The target is a bacterial polymerase beta nucleotidyltransferase domain-containing protein.

Target sequence: MSKFGLKAEVIEQMNNVFSRFKNIEKVLIYGSRAKGNFRYNSDIDLSLLGAISYNDLLKIEMQLDDLLLPYKIDLSVFEKIENEDLKEHIRRVGKVFAC

Starting minibinder sequence: NVIDRLARILRDMARAYEGGDRRRAREYQERLRRLAENSSFGRRIRRFDRRIDRGEIPDGEELARQARAFLRALRERAAAQ

Predicted complex (target, then binder):
């Protein structure tokens, strides 16, 4: 029925957006939805793997916004994260959201 | 207009970063938050603010680079209306 507390339809809509960007090698979900201790209003915390420019990140964010989903989506580019504690957290708890 | 005001705030914030003036950078960030409250772009401005708040933009040069890309994206969206 759902994965990460999200309906299959929601995941499909988000993955349709990601599929438009060839430079995305993988999308990881982390945070409470990856750990399984989420609430109904928990953010969707995602990190993109690949050679993704900030311009691409902005385009992805705007296309996700256009889906009008009732979720706050936090999107980052993994290789550009400078906070090592955050990177280690993502490595430890991250699960594949799209590939 | 709002995008022009945003551009001035982000430019001044980036300069404050480069000068090591953390208090002034915070003051400009507060102006950014107030602009977000009164703007149809508020969600996108708050998202930019959160990235700053998390320390995901390490210096003024990167802030200026991301600000330019952000402003261009907003201008393109506004022009599509």
């Amino acid at each position: 029925m759902s994965k990460f507390g999200l309906k299959a339809e929601v995941i499909e809509q988000m993955n349709n957006v990601f599929s438009r960007f060839k430079n995305i090698e993988k999308v990881l979900i982390y945070g409470s939805r990856a750990k399984g201790n989420f609430r109904y209003n928990s953010d969707i915390d995602l990190s993109l793997l690949g050679a993704i420019s900030y311009n691409d990140l902005l385009k992805i964010e705007m296309q996700l916004d256009d889906l009008l989903l009732p979720y706050k989506i936090d999107l980052s580019v993994f290789e550009k994260i400078e906070n090592e504690d955050l990177k280690e957290h993502i490595r430890r708890v991250g699960k594949v959201f799209a590939c | 207009n709002v995008i022009d005001r945003l551009a001035r705030i982000l430019r001044d914030m980036a300069r404050a970063y480069e000068g090591g003036d953390r208090r002034r950078a915070r003051e400009y960030q507060e102006r950014l938050r107030r602009l977000a409250e009164n703007s149809s772009f508020g969600r996108r401005i708050r998202r930019f603010d959160r990235r700053i708040d998390r320390g995901e933009i390490p210096d003024g040069e990167e802030l200026a680079r991301q600000a330019r890309a952000f402003l261009r994206a907003l201008r393109e969206r506004a022009a599509a209306q």

All structures and outcomes here are computed predictions rather than measurements, and real binding may differ.

## Design 1: Arg47 to Gln

Once binder Arg47 is mutated to Gln, the predicted interaction weakens. In the starting design, our first incumbent, this helix 3 arginine lies against target Glu61 and forms a salt bridge with target Asp65. The mutant cannot be placed reliably, so its contacts are unknown, but neutral glutamine presumably gives up a needed attraction to this acidic patch.

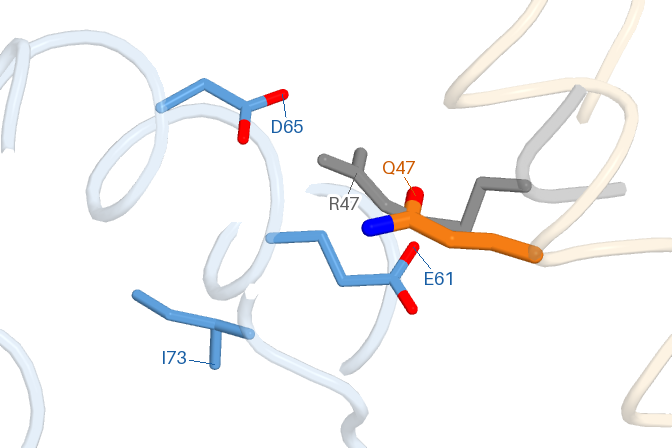
Arg47 to Gln, with the old side chain in gray, the new one in orange, and target Glu61, Asp65 and Ile73 in blue. In every panel, a dashed line is a polar contact in that particular model; the description keeps to bonds found in a majority of the models.

## Design 2: Ala69 to Asp

The binder with Ala69 mutated to Asp is expected to bind about as avidly as the incumbent. Both side chains rest against target Tyr54 from helix 4. A short acid apparently fits here without adding anything useful, and alanine stays.

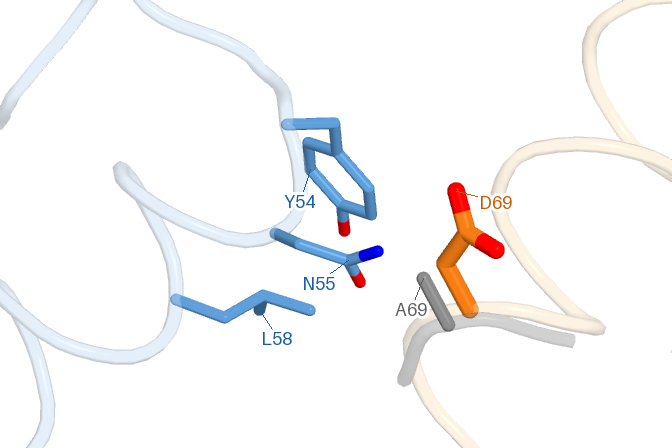
Ala69 to Asp, with target Tyr54, Asn55 and Leu58.

## Design 3: Leu74 to Glu

With Leu74 mutated to Glu, the binder is predicted to hold the target less firmly. This helix 4 leucine only grazes target Met62, yet the mutant has no dependable docking position. Leucines often hold helices together, so a charge here may disturb the binder's own packing. Leucine is kept.

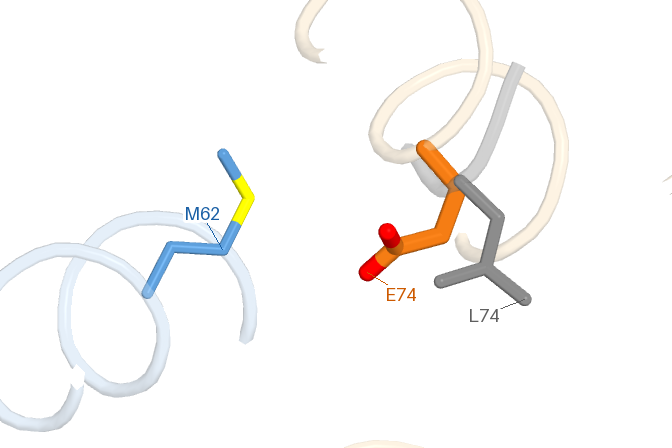
Leu74 to Glu, with target Met62.

## Design 4: Arg51 to Met

Mutating Arg51 to Met undermines the modelled interaction. From helix 3, the arginine leans on target Tyr54, hydrogen bonds to it and pairs with target Glu61. The mutant's placement is uncertain. Methionine is long but uncharged and cannot donate hydrogen bonds, which suggests that bulk alone is insufficient. Arginine stays.

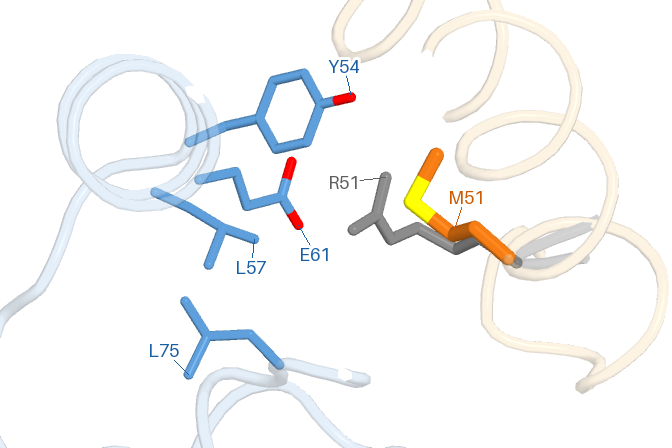
Arg51 to Met, overlaid on the earlier design's pose, with target Tyr54, Leu57, Glu61 and Leu75.

## Design 5: Arg54 to Met

The binder with Arg54 mutated to Met is expected to bind less avidly than the incumbent. This helix 3 arginine forms a salt bridge with target Asp74, which methionine cannot do, and no convincing complex emerges for the mutant. The starting interface seems to rely on its charge pairs, and the mutation is dropped.

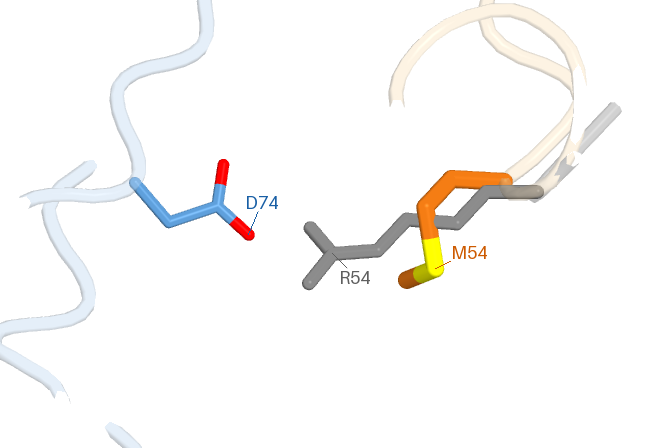
Arg54 to Met, overlaid on the earlier design's pose, with target Asp74.

## Design 6: Pro58 to Tyr

With Pro58 mutated to Tyr, the binder's predicted hold loosens. The proline sits in the loop between helices 3 and 4, just brushing target Glu82, while the mutant finds no clear position. Proline restricts the backbone, so its value may lie in shaping the loop. It is retained.

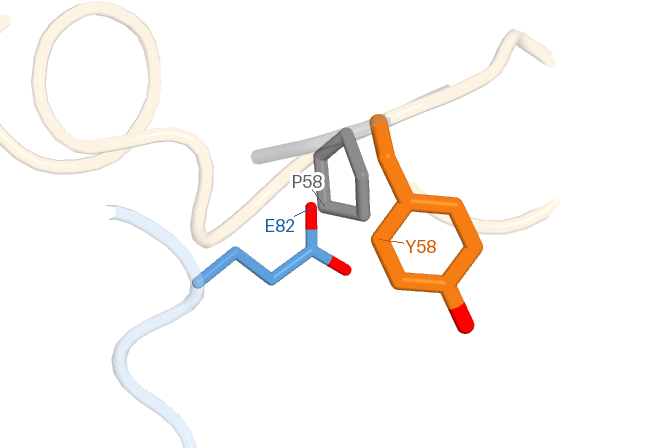
Pro58 to Tyr, with target Glu82.

## Design 7: Gln66 to Tyr

Once Gln66 is mutated to Tyr, the predicted interaction strengthens, giving a new incumbent. From helix 4, glutamine touches target Tyr54, whereas tyrosine reaches target Leu58 as well. Its broad ring probably covers this hydrophobic patch better.

Contacts also appear elsewhere. Binder Arg51 hydrogen bonds to the backbone of target Leu75, and target Tyr54 gains packing from binder Ile57 and a hydrogen bond from binder Glu62.

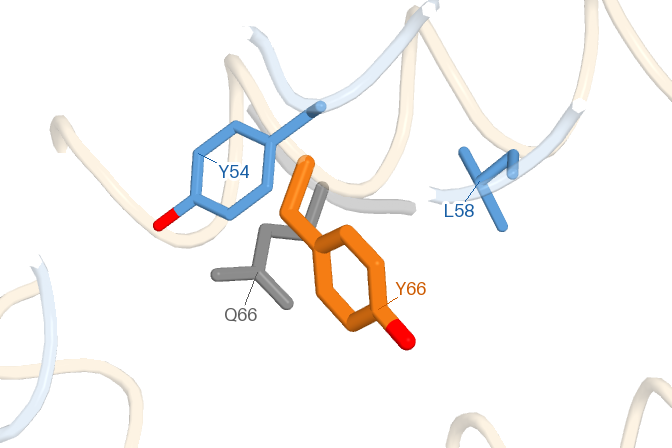
Gln66 to Tyr, with target Tyr54 and Leu58.

## Design 8: Arg44 to Phe

The binder with Arg44 mutated to Phe is expected to bind more avidly than the incumbent, and replaces it. This helix 3 position keeps its contact with target Met62 but loses a salt bridge to target Asp65. Aromatic rings pack well against methionine, and that fit plausibly outweighs the lost charge pair.

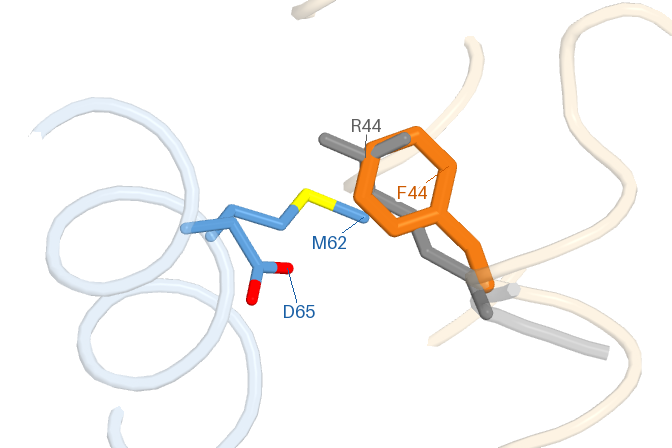
Arg44 to Phe, with target Met62 and Asp65.

## Design 9: Tyr66 to His

With Tyr66 mutated to His, the binder is predicted to hold far less firmly. Tyrosine spans target Tyr54 and Leu58, while the histidine mutant cannot be docked with confidence. Like glutamine, histidine is smaller and more polar than tyrosine, so the patch seems to need ample hydrophobic surface rather than just any ring. Tyrosine stays.

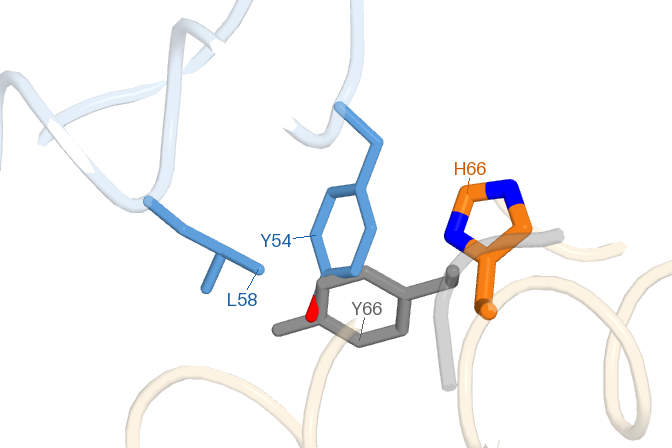
Tyr66 to His, with target Tyr54 and Leu58.

## Design 10: Arg46 to Glu

Mutating Arg46 to Glu leaves the modelled interaction about as it is in the incumbent. Neither side chain at this helix 3 position makes lasting contact with the target, which may be why the charge reversal matters little in this design. It is not carried forward.

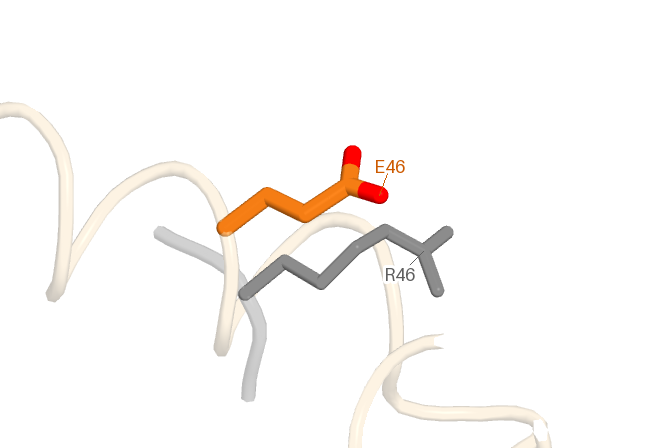
Arg46 to Glu, with no target residue close enough to draw.

## Design 11: Arg65 to Glu

The binder with Arg65 mutated to Glu is expected to bind more avidly, and becomes the incumbent. On helix 4, arginine scarcely reaches target Tyr54, whereas glutamate settles against it. The binder's loop also engages: Gly55 makes backbone-to-backbone hydrogen bonds with target Glu82 and Asn83, and binder Pro58 meets target Lys80. The gain may owe much to this loop, though the contacts do not show how the mutation brings it about.

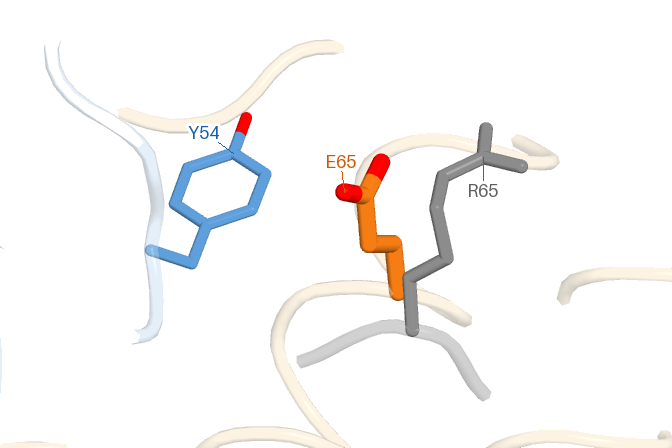
Arg65 to Glu, with target Tyr54.

## Design 12: Arg47 to Gln

With Arg47 mutated to Gln, the binder is predicted to hold more firmly, and this design takes over as incumbent. The arginine's salt bridges to target Glu61 and Asp65 disappear, but glutamine still lies against target Glu61 and adds target Asp74. Target Asp65 now contacts binder Phe44 and pairs with binder Arg77, while binder Glu56 meets target Ile81.

The same mutation is unfavorable in design 1. With Tyr66, Phe44 and Glu65 in place, the binder may be anchored well enough to trade those salt bridges for a closer fit.

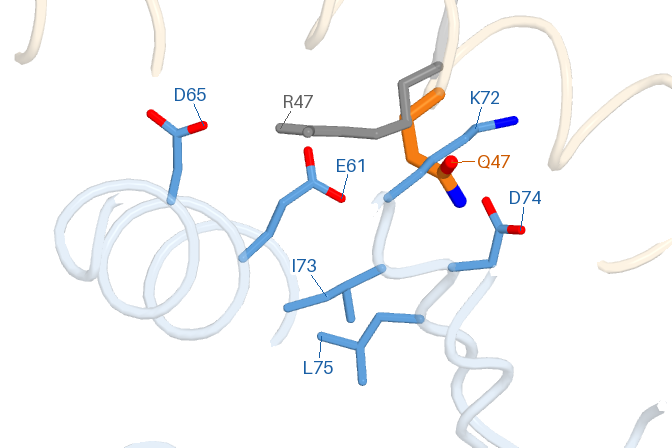
Arg47 to Gln, with target Glu61, Asp65, Lys72, Ile73, Asp74 and Leu75.

## Design 13: Pro58 to Ser

Once Pro58 is mutated to Ser, the predicted interaction is severely undermined. Proline rests on target Lys80, but serine finds no stable partner, and binder Gly55 loses its backbone bonds to target Glu82 and Asn83. Since both large tyrosine and small serine do worse, proline's rigidity probably matters more than its size. Proline stays.

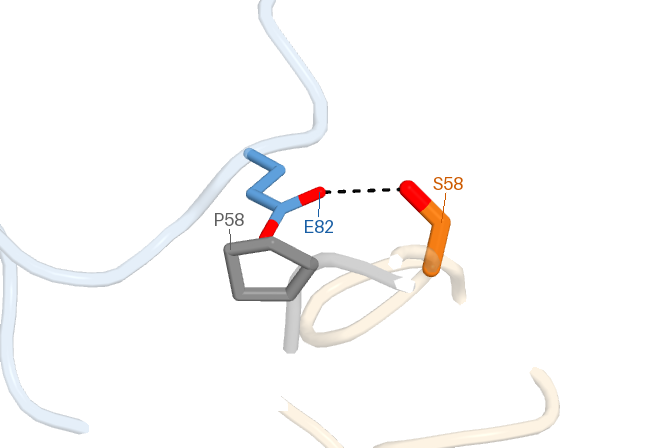
Pro58 to Ser, with the old binder overlaid on the new pose and target Glu82 drawn.

## Design 14: Arg46 to Glu

The binder with Arg46 mutated to Glu is expected to bind less avidly than the incumbent. As in design 10, neither side chain steadily touches the target. This time, however, binder Gly55 loses its backbone bonds to target Glu82 and Asn83, while binder Pro58 comes against target Glu82. The earlier incumbent had yet to gain those bonds, which may explain the different outcomes, although how the effect reaches the loop is unclear. Arginine is kept.

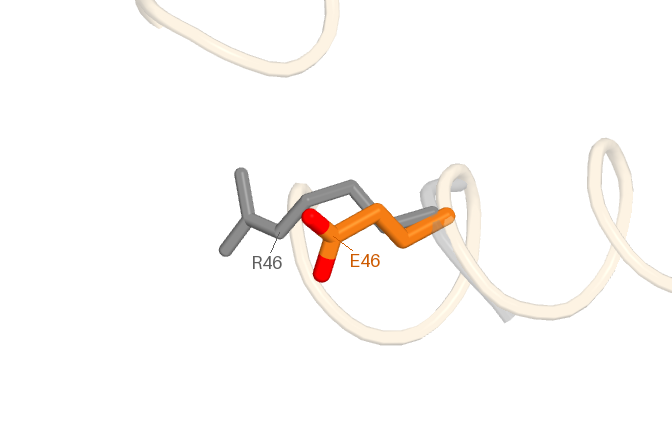
Arg46 to Glu, with no target residue near enough to show.

## Design 15: Phe70 to Leu

With Phe70 mutated to Leu, the binder's modelled hold is far weaker. Both residues contact target Leu58 from helix 4, but binder Arg54 and Gly55 lose their backbone hydrogen bonds to target Asn83, and binder Glu56 leaves target Leu86. The larger ring may brace the binder so that its loop can reach the target. Phenylalanine remains.

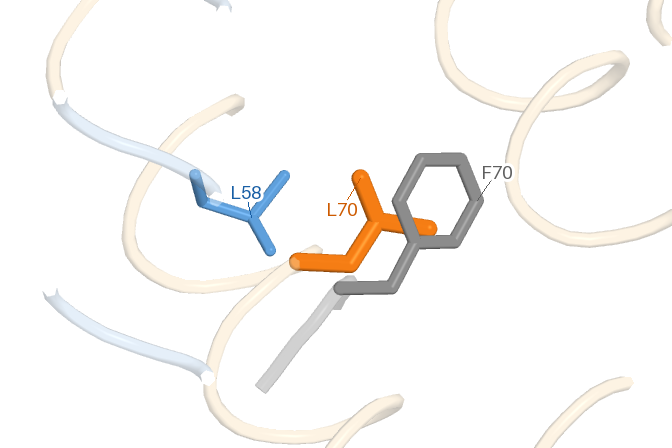
Phe70 to Leu, with target Leu58.

## Design 16: Ala69 to Arg

Mutating Ala69 to Arg greatly weakens the predicted interaction. Alanine nestles against target Tyr54 and Asn55, and the mutant has no trustworthy placement. Because aspartate is tolerated in design 2, arginine's length or positive charge is a likelier cause than polarity itself, though the surrounding binder has also changed. Alanine stays.

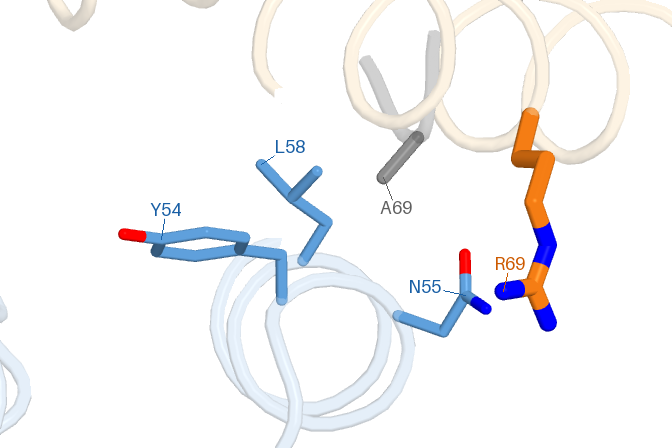
Ala69 to Arg, overlaid on the earlier design's pose, with target Tyr54, Asn55 and Leu58.

## What the predictions favor

Design 12 is the best overall, carrying Arg44 to Phe, Arg47 to Gln, Arg65 to Glu and Gln66 to Tyr. Its interface is modelled with confidence, and it is predicted to bind far better than the start.

Final sequence: NVIDRLARILRDMARAYEGGDRRRAREYQERLRRLAENSSFGRFIRQFDRRIDRGEIPDGEELAEYARAFLRALRERAAAQ

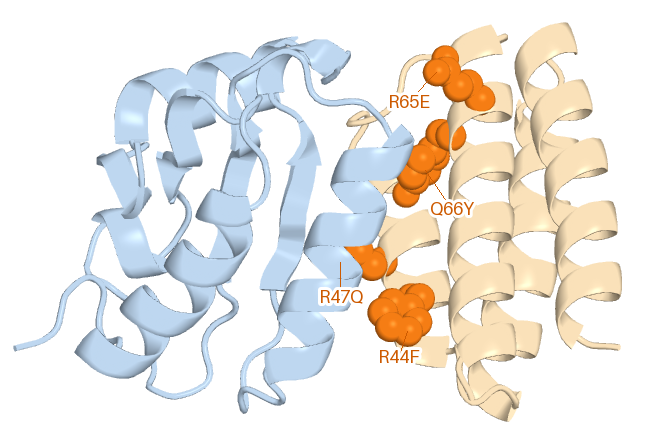
The final complex, with the target in pale blue, the binder in pale orange and the side chains that differ from the start as orange spheres.

The predictions favor large aromatic side chains facing the target's helical hydrophobic patch: binder Tyr66 against target Tyr54, binder Phe70 against target Leu58, and binder Phe44 against target Met62. Beside target Tyr54, they favor glutamate over arginine at binder position 65 and a small residue at 69.

The target's acidic residues call for well-placed arginines. Binder Arg51 pairs with target Glu61, and binder Arg43, Arg50 and Arg77, untested by mutation, reach the target's aspartates. Binder Arg54, preferred to methionine at the start, ends up hydrogen bonding to target Tyr30 and Asn83. At binder position 47, glutamine is favored in the improved interface but not in the starting one.

In the binder's loop, the predictions favor keeping Pro58 and the backbone bonds from Gly55 to target Glu82 and Asn83. They disfavor binder mutations that loosen this loop from a distance, such as Glu46 or Leu70, along with a smaller polar residue at 66, arginine at 69 and glutamate at 74.